Substitutions in a helical minibinder against a Bosea SH3b domain protein

The target was an SH3b domain-containing protein from Bosea, possibly a single domain of a larger protein.

Target sequence: MMRALLVGLAILTSGVVNAAEPWDAAVRRLCTSLDQQDCWVKSGAALCDREQISCKNLPDHAPAVIIGRSGKRWNVRTEYGSGWVSERLMMLDSTRMR

The starting binder, 79 residues long: SELSKTIDELQSILNALKKISSNIRKTIKELEKEGKEEYKEIIKELKKILKKLRKIVKKLQKIIDELEDIEDAIEKANQ

Structure prediction before any mutation:
């Protein structure tokens, strides 16, 4: 009986107090289409193969689509090509974050 | 935070090293296409430099990853 009340209370408080969307959830939601332009990679970012041997540095900020993730690196597709990039170099339109 | 700024600076250095690596690889490919015998020693030395540079890039990436884990742990402790 007491455990059911504690669980019920926890559910209610969680539902009401849900905080801002985590960064990685926002990336997966917003980085789905180049046309939306809600998701970008910073100018100068190195888009690399998985082993980081072959890299191309972006000449400008570029819209991006997420096509994979490994740790703190994202595999992205841009108009300049695809490659792995640090999540620190991802930019989201803050007005589209929850 | 000072940690976040340090990580950003290291990431910028890493991006520059990756660009230098890519340029060296491109140069090696161009020299190999010409196929001149006189380029063989230069190509060999460039390949040695590229191997060392790749190791440095991997080590710096690891350091950045570890610093980011520390940054995340600090942020989590403040929640």
């Amino acid at each position: 009986m007491m455990r059911a009340l504690l669980v019920g209370l926890a559910i209610l408080t969680s539902g009401v107090v849900n905080a801002a969307e985590p960064w990685d959830a926002a990336v997966r939601r917003l980085c789905t289409s180049l046309d939306q332009q809600d998701c970008w990679v910073k100018s100068g970012a190195a888009l690399c193969d998985r082993e980081q041997i072959s890299c191309k540095n972006l000449p400008d900020h570029a819209p991006a689509v997420i096509i994979g993730r490994s740790g703190k690196r994202w595999n992205v597709r841009t108009e300049y090509g695809s490659g792995w990039v640090s999540e620190r170099l991802m930019m989201l339109d803050s007005t589209r974050m929850r | 935070s000072e940690l976040s700024k340090t990580i950003d600076e290291l990431q910028s250095i890493l991006n520059a090293l990756k660009k230098i690596s890519s340029n060296i690889r491109k140069t090696i490919k161009e020299l190999e296409k010409e196929g001149k015998e006189e380029y063989k020693e230069i190509i060999k030395e460039l390949k040695k430099i590229l191997k060392k540079l790749r190791k440095i890039v991997k080590k710096l990436q690891k350091i950045i990853d570890e610093l980011e884990d520390i940054e995340d742990a600090i942020e989590k402790a403040n929640q």

The target's site included strand residues Gly44 to Ala46, Cys48, Cys55 to Asn57 and Ser86, loop residues Gln52 to Ser54 and Lys72, and helical Arg88 and Leu89. All structures and binding outcomes here were computed, and none was measured. Each mutant was made from, and compared with, the incumbent, the best design up to that point.

1. The first mutant changed binder lysine 18 to threonine. This helix 1 lysine had packed against target Ala46, Cys48 and Cys55 and hydrogen-bonded to Gln52. The substitution was predicted to impair binding, and no reliable pose emerged. Threonine is short and branches close to the backbone, so it probably could not cover the same surface.

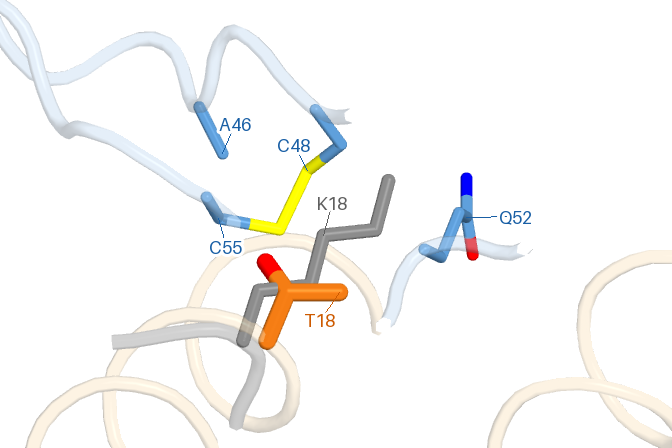
Lysine 18 to threonine near target Ala46, Cys48, Gln52 and Cys55, with the old side chain gray, the new one orange and target residues blue. Dashes in these pictures mark polar contacts in a single prediction; some don't hold up in repeat predictions, and the text doesn't count them.

2. Early in helix 1, binder serine 4 was changed to threonine and isoleucine 7 to tryptophan. Ser4 had hydrogen-bonded to target Arg88, and Ile7 had packed against it. Predicted binding was impaired, leaving the binder's placement uncertain. Tryptophan may have crowded the arginine, though either change could have been responsible.

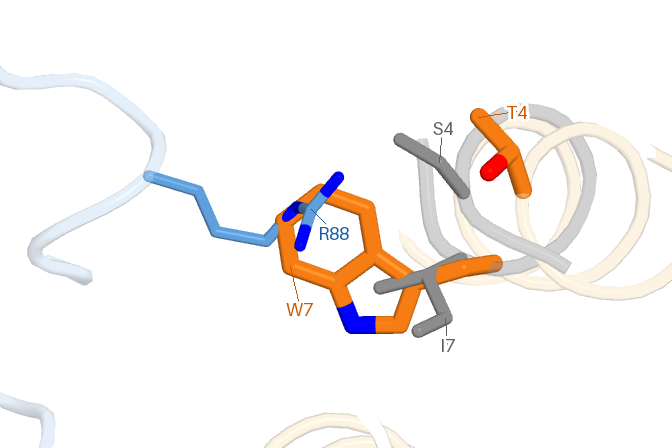
Serine 4 to threonine and isoleucine 7 to tryptophan, overlaid on the earlier pose by target Arg88.

3. In helix 2, binder glutamate 71 became leucine and aspartate 72 became lysine. These acids had formed salt bridges with target Arg88 and Lys72, respectively. The pair was predicted to impair binding and gave no dependable complex. Removing two negative charges and adding a positive one likely suited this basic patch poorly.

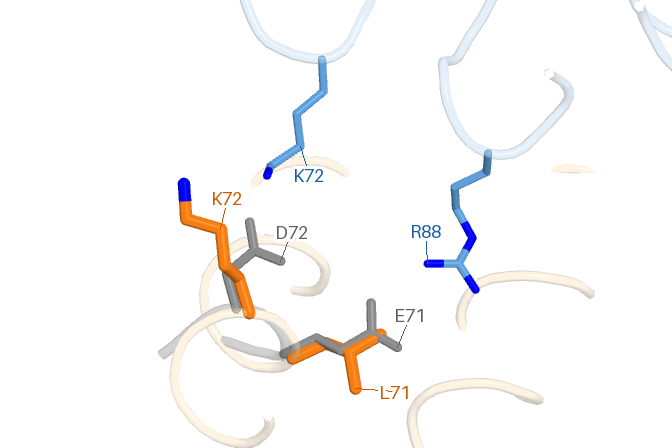
Glutamate 71 to leucine and aspartate 72 to lysine, overlaid on the earlier pose by target Lys72 and Arg88.

4. This mutant combined binder serine 4 to alanine with arginine 25 to phenylalanine. At opposite ends of helix 1's contact face, Ser4 had hydrogen-bonded to target Arg88 and Arg25 had rested on Ile53. Predicted binding was essentially unchanged, and the incumbent stayed. Ala4 kept the backbone hydrogen bond, while Phe25 found no steady partner. The serine hydroxyl therefore seemed dispensable.

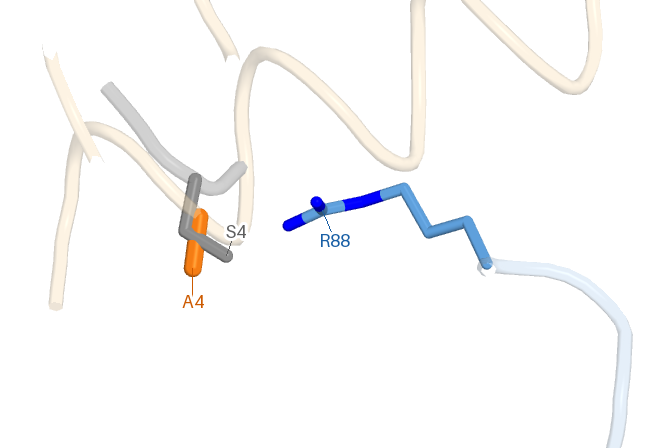
Serine 4 to alanine beside target Arg88.

5. Binder serine 4 to alanine was next paired with glutamine 11 to phenylalanine. Along helix 1 from the Ser4 contact with target Arg88, Gln11 had hydrogen-bonded to Ser86 and packed on Leu89. The combination was predicted to impair binding, with no clear docking arrangement. Since Ala4 had been tolerated in mutant 4, the likelier cause was phenylalanine, which cannot replace the amide's hydrogen bond.

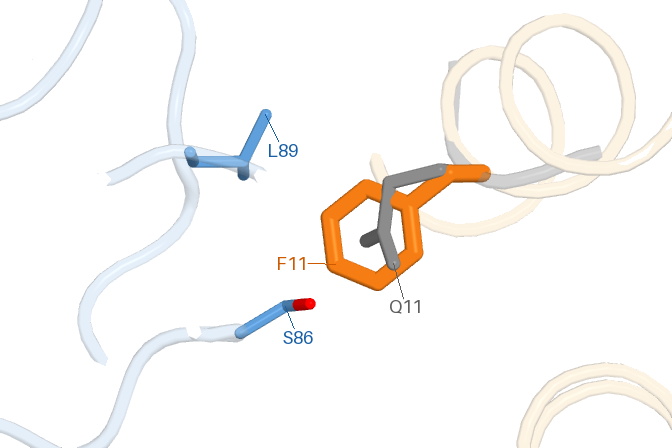
Glutamine 11 to phenylalanine, overlaid on the earlier pose by target Ser86 and Leu89.

6. Binder isoleucine 7, which lay against target Arg88, was changed to tyrosine. This alone was predicted to impair binding, and the pose became uncertain. Aromatic rings can stack on arginine, but this position may have lacked room for one.

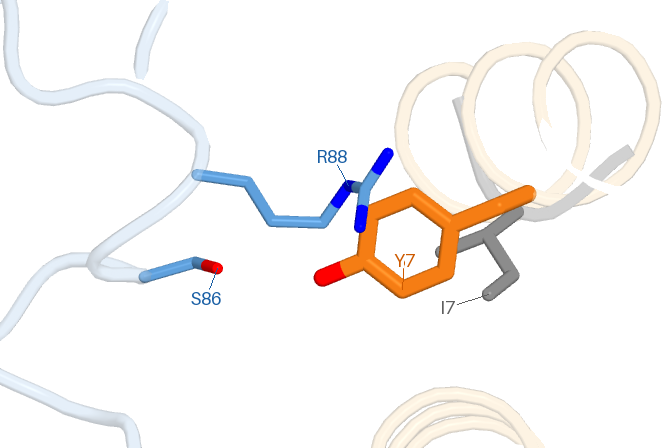
Isoleucine 7 to tyrosine, overlaid on the earlier pose by target Ser86 and Arg88.

7. Midway along helix 1, binder asparagine 15 became leucine. The asparagine had shared a backbone hydrogen bond with target Asn57. The calculation predicted impaired binding and produced no trustworthy pose. A backbone bond does not readily explain this, although the spot may have preferred a small polar side chain.

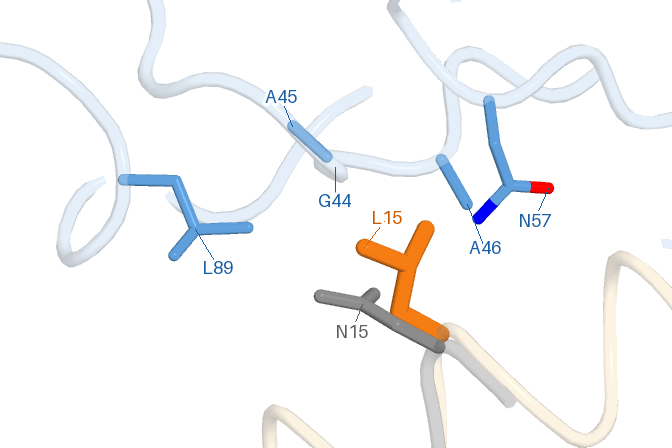
Asparagine 15 to leucine, overlaid on the earlier pose by target Gly44, Ala45, Ala46, Asn57 and Leu89.

8. Binder isoleucine 7 to leucine was combined with glutamate 71 to glutamine. Both original residues had met target Arg88, one by packing and the other through a salt bridge. Together the substitutions were predicted to impair binding, and the binder could not be placed reliably. Glutamine keeps glutamate's shape without its charge, which suggested a role for the salt bridge, but leucine's different branching may also have mattered.

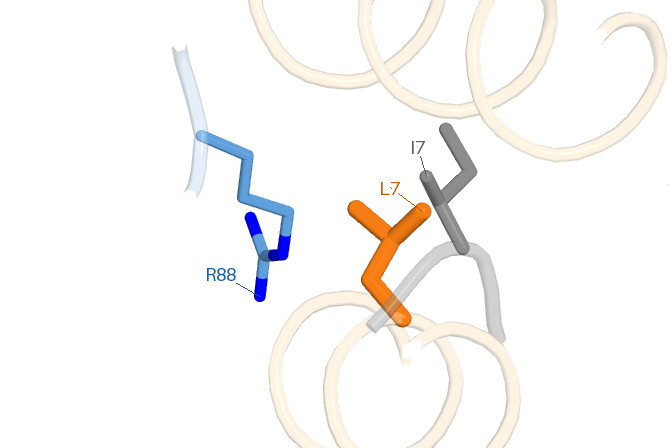
Isoleucine 7 to leucine beside target Arg88.

9. Binder serine 4 was changed to proline and isoleucine 7 to glutamate, replacing a hydrogen-bonding partner and a packing partner of target Arg88. Binding was predicted to be impaired, with no convincing pose. Proline may have disturbed the helix's first turn, or glutamate's charge may not have made up for lost nonpolar contact.

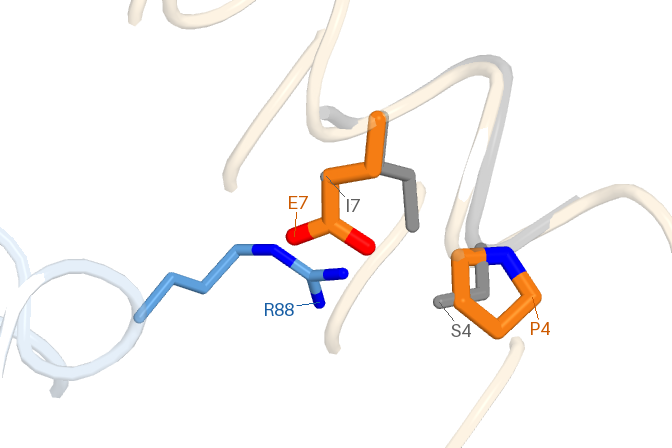
Serine 4 to proline and isoleucine 7 to glutamate, overlaid on the earlier pose by target Arg88.

10. Binder arginine 25, which had leaned on target Ile53, became lysine. Although it preserved the charge, this substitution was predicted to impair binding and left the docking unresolved. Lysine lacks arginine's flat end group, but lost packing was an incomplete explanation, because Phe25 had been tolerated without steady contact.

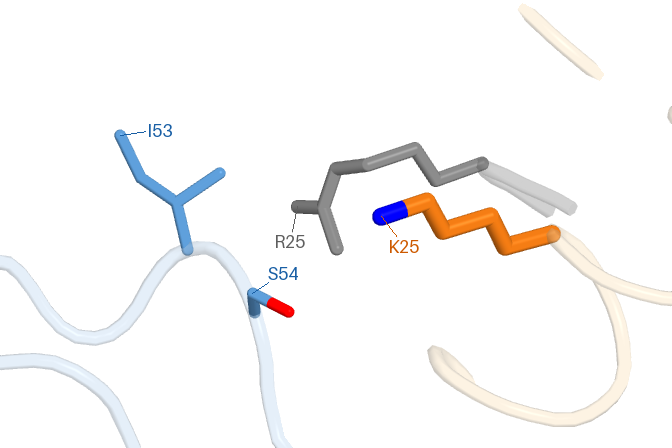
Arginine 25 to lysine near target Ile53 and Ser54.

11. Two helix 2 substitutions followed, binder glutamine 61 to isoleucine and glutamate 71 to valine. Gln61 had only grazed target Arg73, whereas Glu71 had paired with Arg88. The mutant was predicted to impair binding and yielded no credible complex. As in mutants 3 and 8, losing the charge of Glu71 was a plausible cause, though it was not tested alone.

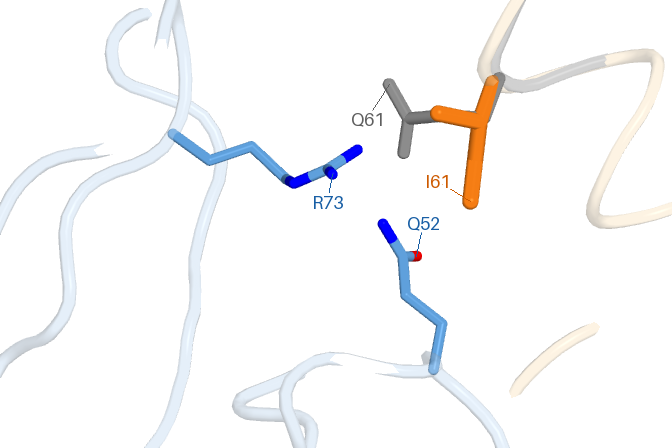
Glutamine 61 to isoleucine, overlaid on the earlier pose by target Gln52 and Arg73.

12. Binder asparagine 15 was changed to aspartate and lysine 18 to leucine. Asn15 had made a backbone hydrogen bond with target Asn57, and Lys18 had contacted Ala46, Cys48, Gln52 and Cys55. The pair was predicted to improve binding greatly, and this mutant became the incumbent. Asp15 retained the backbone bond, and Leu18 packed on all four of the lysine's partners, giving up the hydrogen bond to Gln52. Leucine probably covered this largely nonpolar patch with more reach than threonine and without lysine's charge. Aspartate stayed small and polar, and its share of the gain could not be separated.

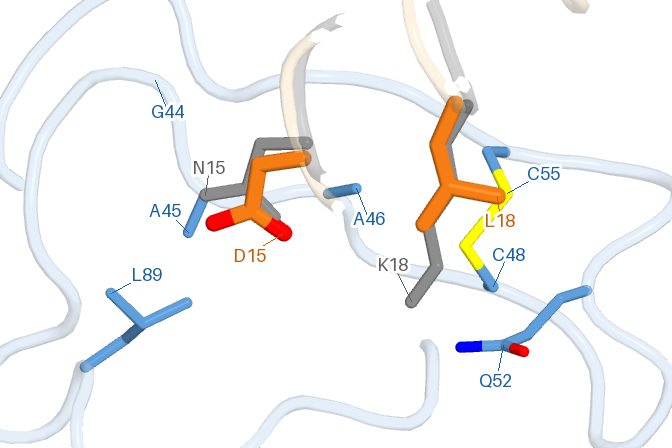
Asparagine 15 to aspartate and lysine 18 to leucine near target Gly44 to Ala46, Cys48, Gln52, Cys55 and Leu89.

13. Binder arginine 25 was changed to tyrosine. In the new incumbent, the arginine had packed on target Ile53 and hydrogen-bonded to its backbone. Tyrosine was predicted to improve binding and was carried forward. It kept only the packing, but binder Asp15 gained contact with target Ala46, and binder Ser22 with Ser54 and Cys55. The ring may have helped seat the helix. Phenylalanine had been tried in a different background, so the hydroxyl's role remained unclear.

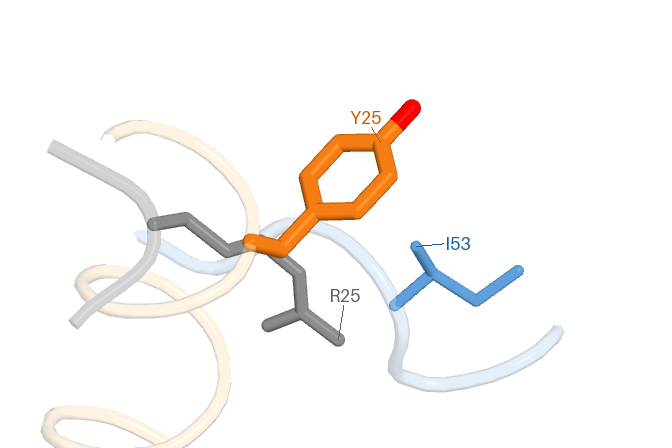
Arginine 25 to tyrosine beside target Ile53.

14. This mutant joined binder isoleucine 7 to leucine with glutamate 68 to isoleucine. Ile7 had packed on target Arg88, while Glu68, in helix 2, had formed a salt bridge with it and touched Lys72. Predicted binding was severely impaired. Both packing contacts survived, but the salt bridge vanished. Binder Asp72 also lost its bridge to target Lys72, and binder Asp15 its backbone bond to Asn57. Weaker charge pairing was the likely cause, although Leu7, shared with mutant 8, could have contributed.

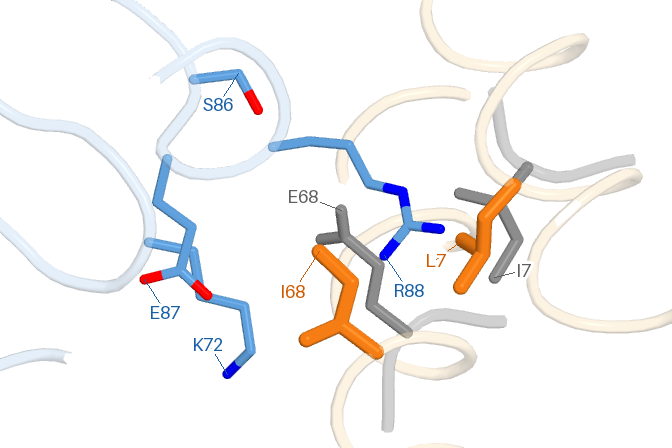
Isoleucine 7 to leucine and glutamate 68 to isoleucine near target Lys72, Ser86, Glu87 and Arg88.

15. Binder isoleucine 7 became valine and lysine 19 became leucine. These helix 1 residues had packed on target Arg88 and Asn57, respectively. The substitutions were predicted to improve binding, and both were kept. Val7 still met Arg88, and Leu19 spread across Ala46, Cys55, Lys56 and Asn57. Binder Gln11 gained packing on target Ser86 and Arg88, and binder Glu68 a salt bridge to Lys72. In exchange, binder Asp15 lost its backbone bond to target Asn57, Leu18 its contact with Cys55, and Arg54 its packing on Ile53. Leucine's broader coverage may have driven the gain, but valine's effect was not isolated.

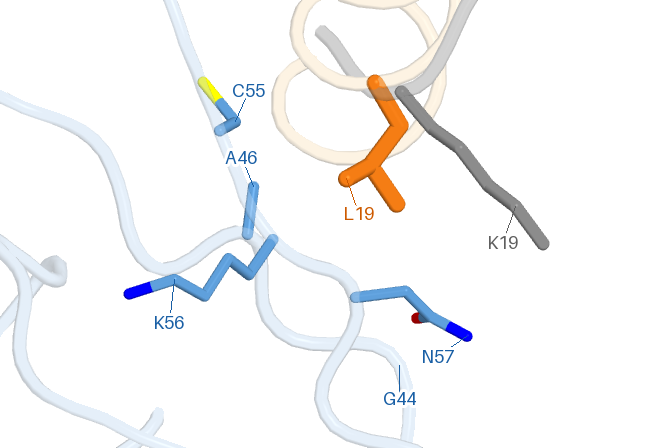
Lysine 19 to leucine near target Gly44, Ala46, Cys55, Lys56 and Asn57.

16. Binder serine 22 to valine, in helix 1, was paired with arginine 54 to tryptophan, in helix 2. Ser22 had packed on target Ser54 and Cys55 and hydrogen-bonded to the Cys55 backbone, while Arg54 had scarcely reached Ile53. The mutant was predicted to impair binding sharply, and no well-defined pose remained. Valine has no hydroxyl to bond with the strand, and either larger side chain might have crowded the interface.

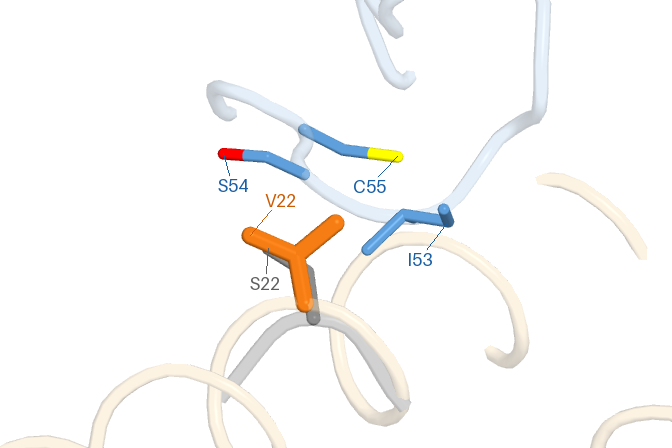
Serine 22 to valine, overlaid on the earlier pose by target Ile53, Ser54 and Cys55.

The best design was mutant 15, carrying Val7, Asp15, Leu18, Leu19 and Tyr25. It had a confidently modelled interface and was predicted to bind far better than the starting design.

Final sequence: SELSKTVDELQSILDALLLISSNIYKTIKELEKEGKEEYKEIIKELKKILKKLRKIVKKLQKIIDELEDIEDAIEKANQ

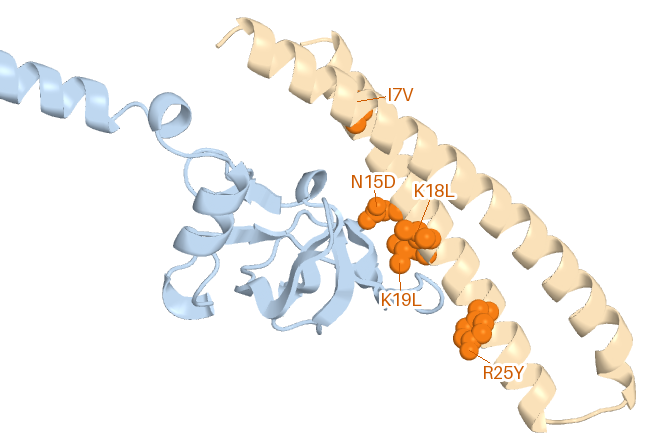
The final complex, with the target pale blue, the binder pale orange and side chains that differ from the start as orange spheres.

For this target, the predictions favored nonpolar packing along the middle of helix 1, with acids facing the basic patch. Binder Leu18 and Leu19 covered the surface around target Ala46, Cys48 and Cys55, and Tyr25 rested on Ile53. Polar side chains suited binder positions 11, 15 and 22, where glutamine hydrogen-bonded to target Ser86, aspartate to the Ala46 backbone and serine to the Cys55 backbone. Binder Lys26 also bonded to that Cys55 backbone. Valine or isoleucine suited binder position 7, beside target Arg88, and binder Asp8, Glu68, Glu71 and Asp72 paired with target Arg88 or Lys72.

The predictions disfavored mutants with aromatic rings at binder position 7, threonine at 18, lysine at 25, nonpolar residues at 11, 15 or 22, or a helix 2 acid removed from the basic patch. Many of these substitutions came in pairs, so their individual effects remained inferences.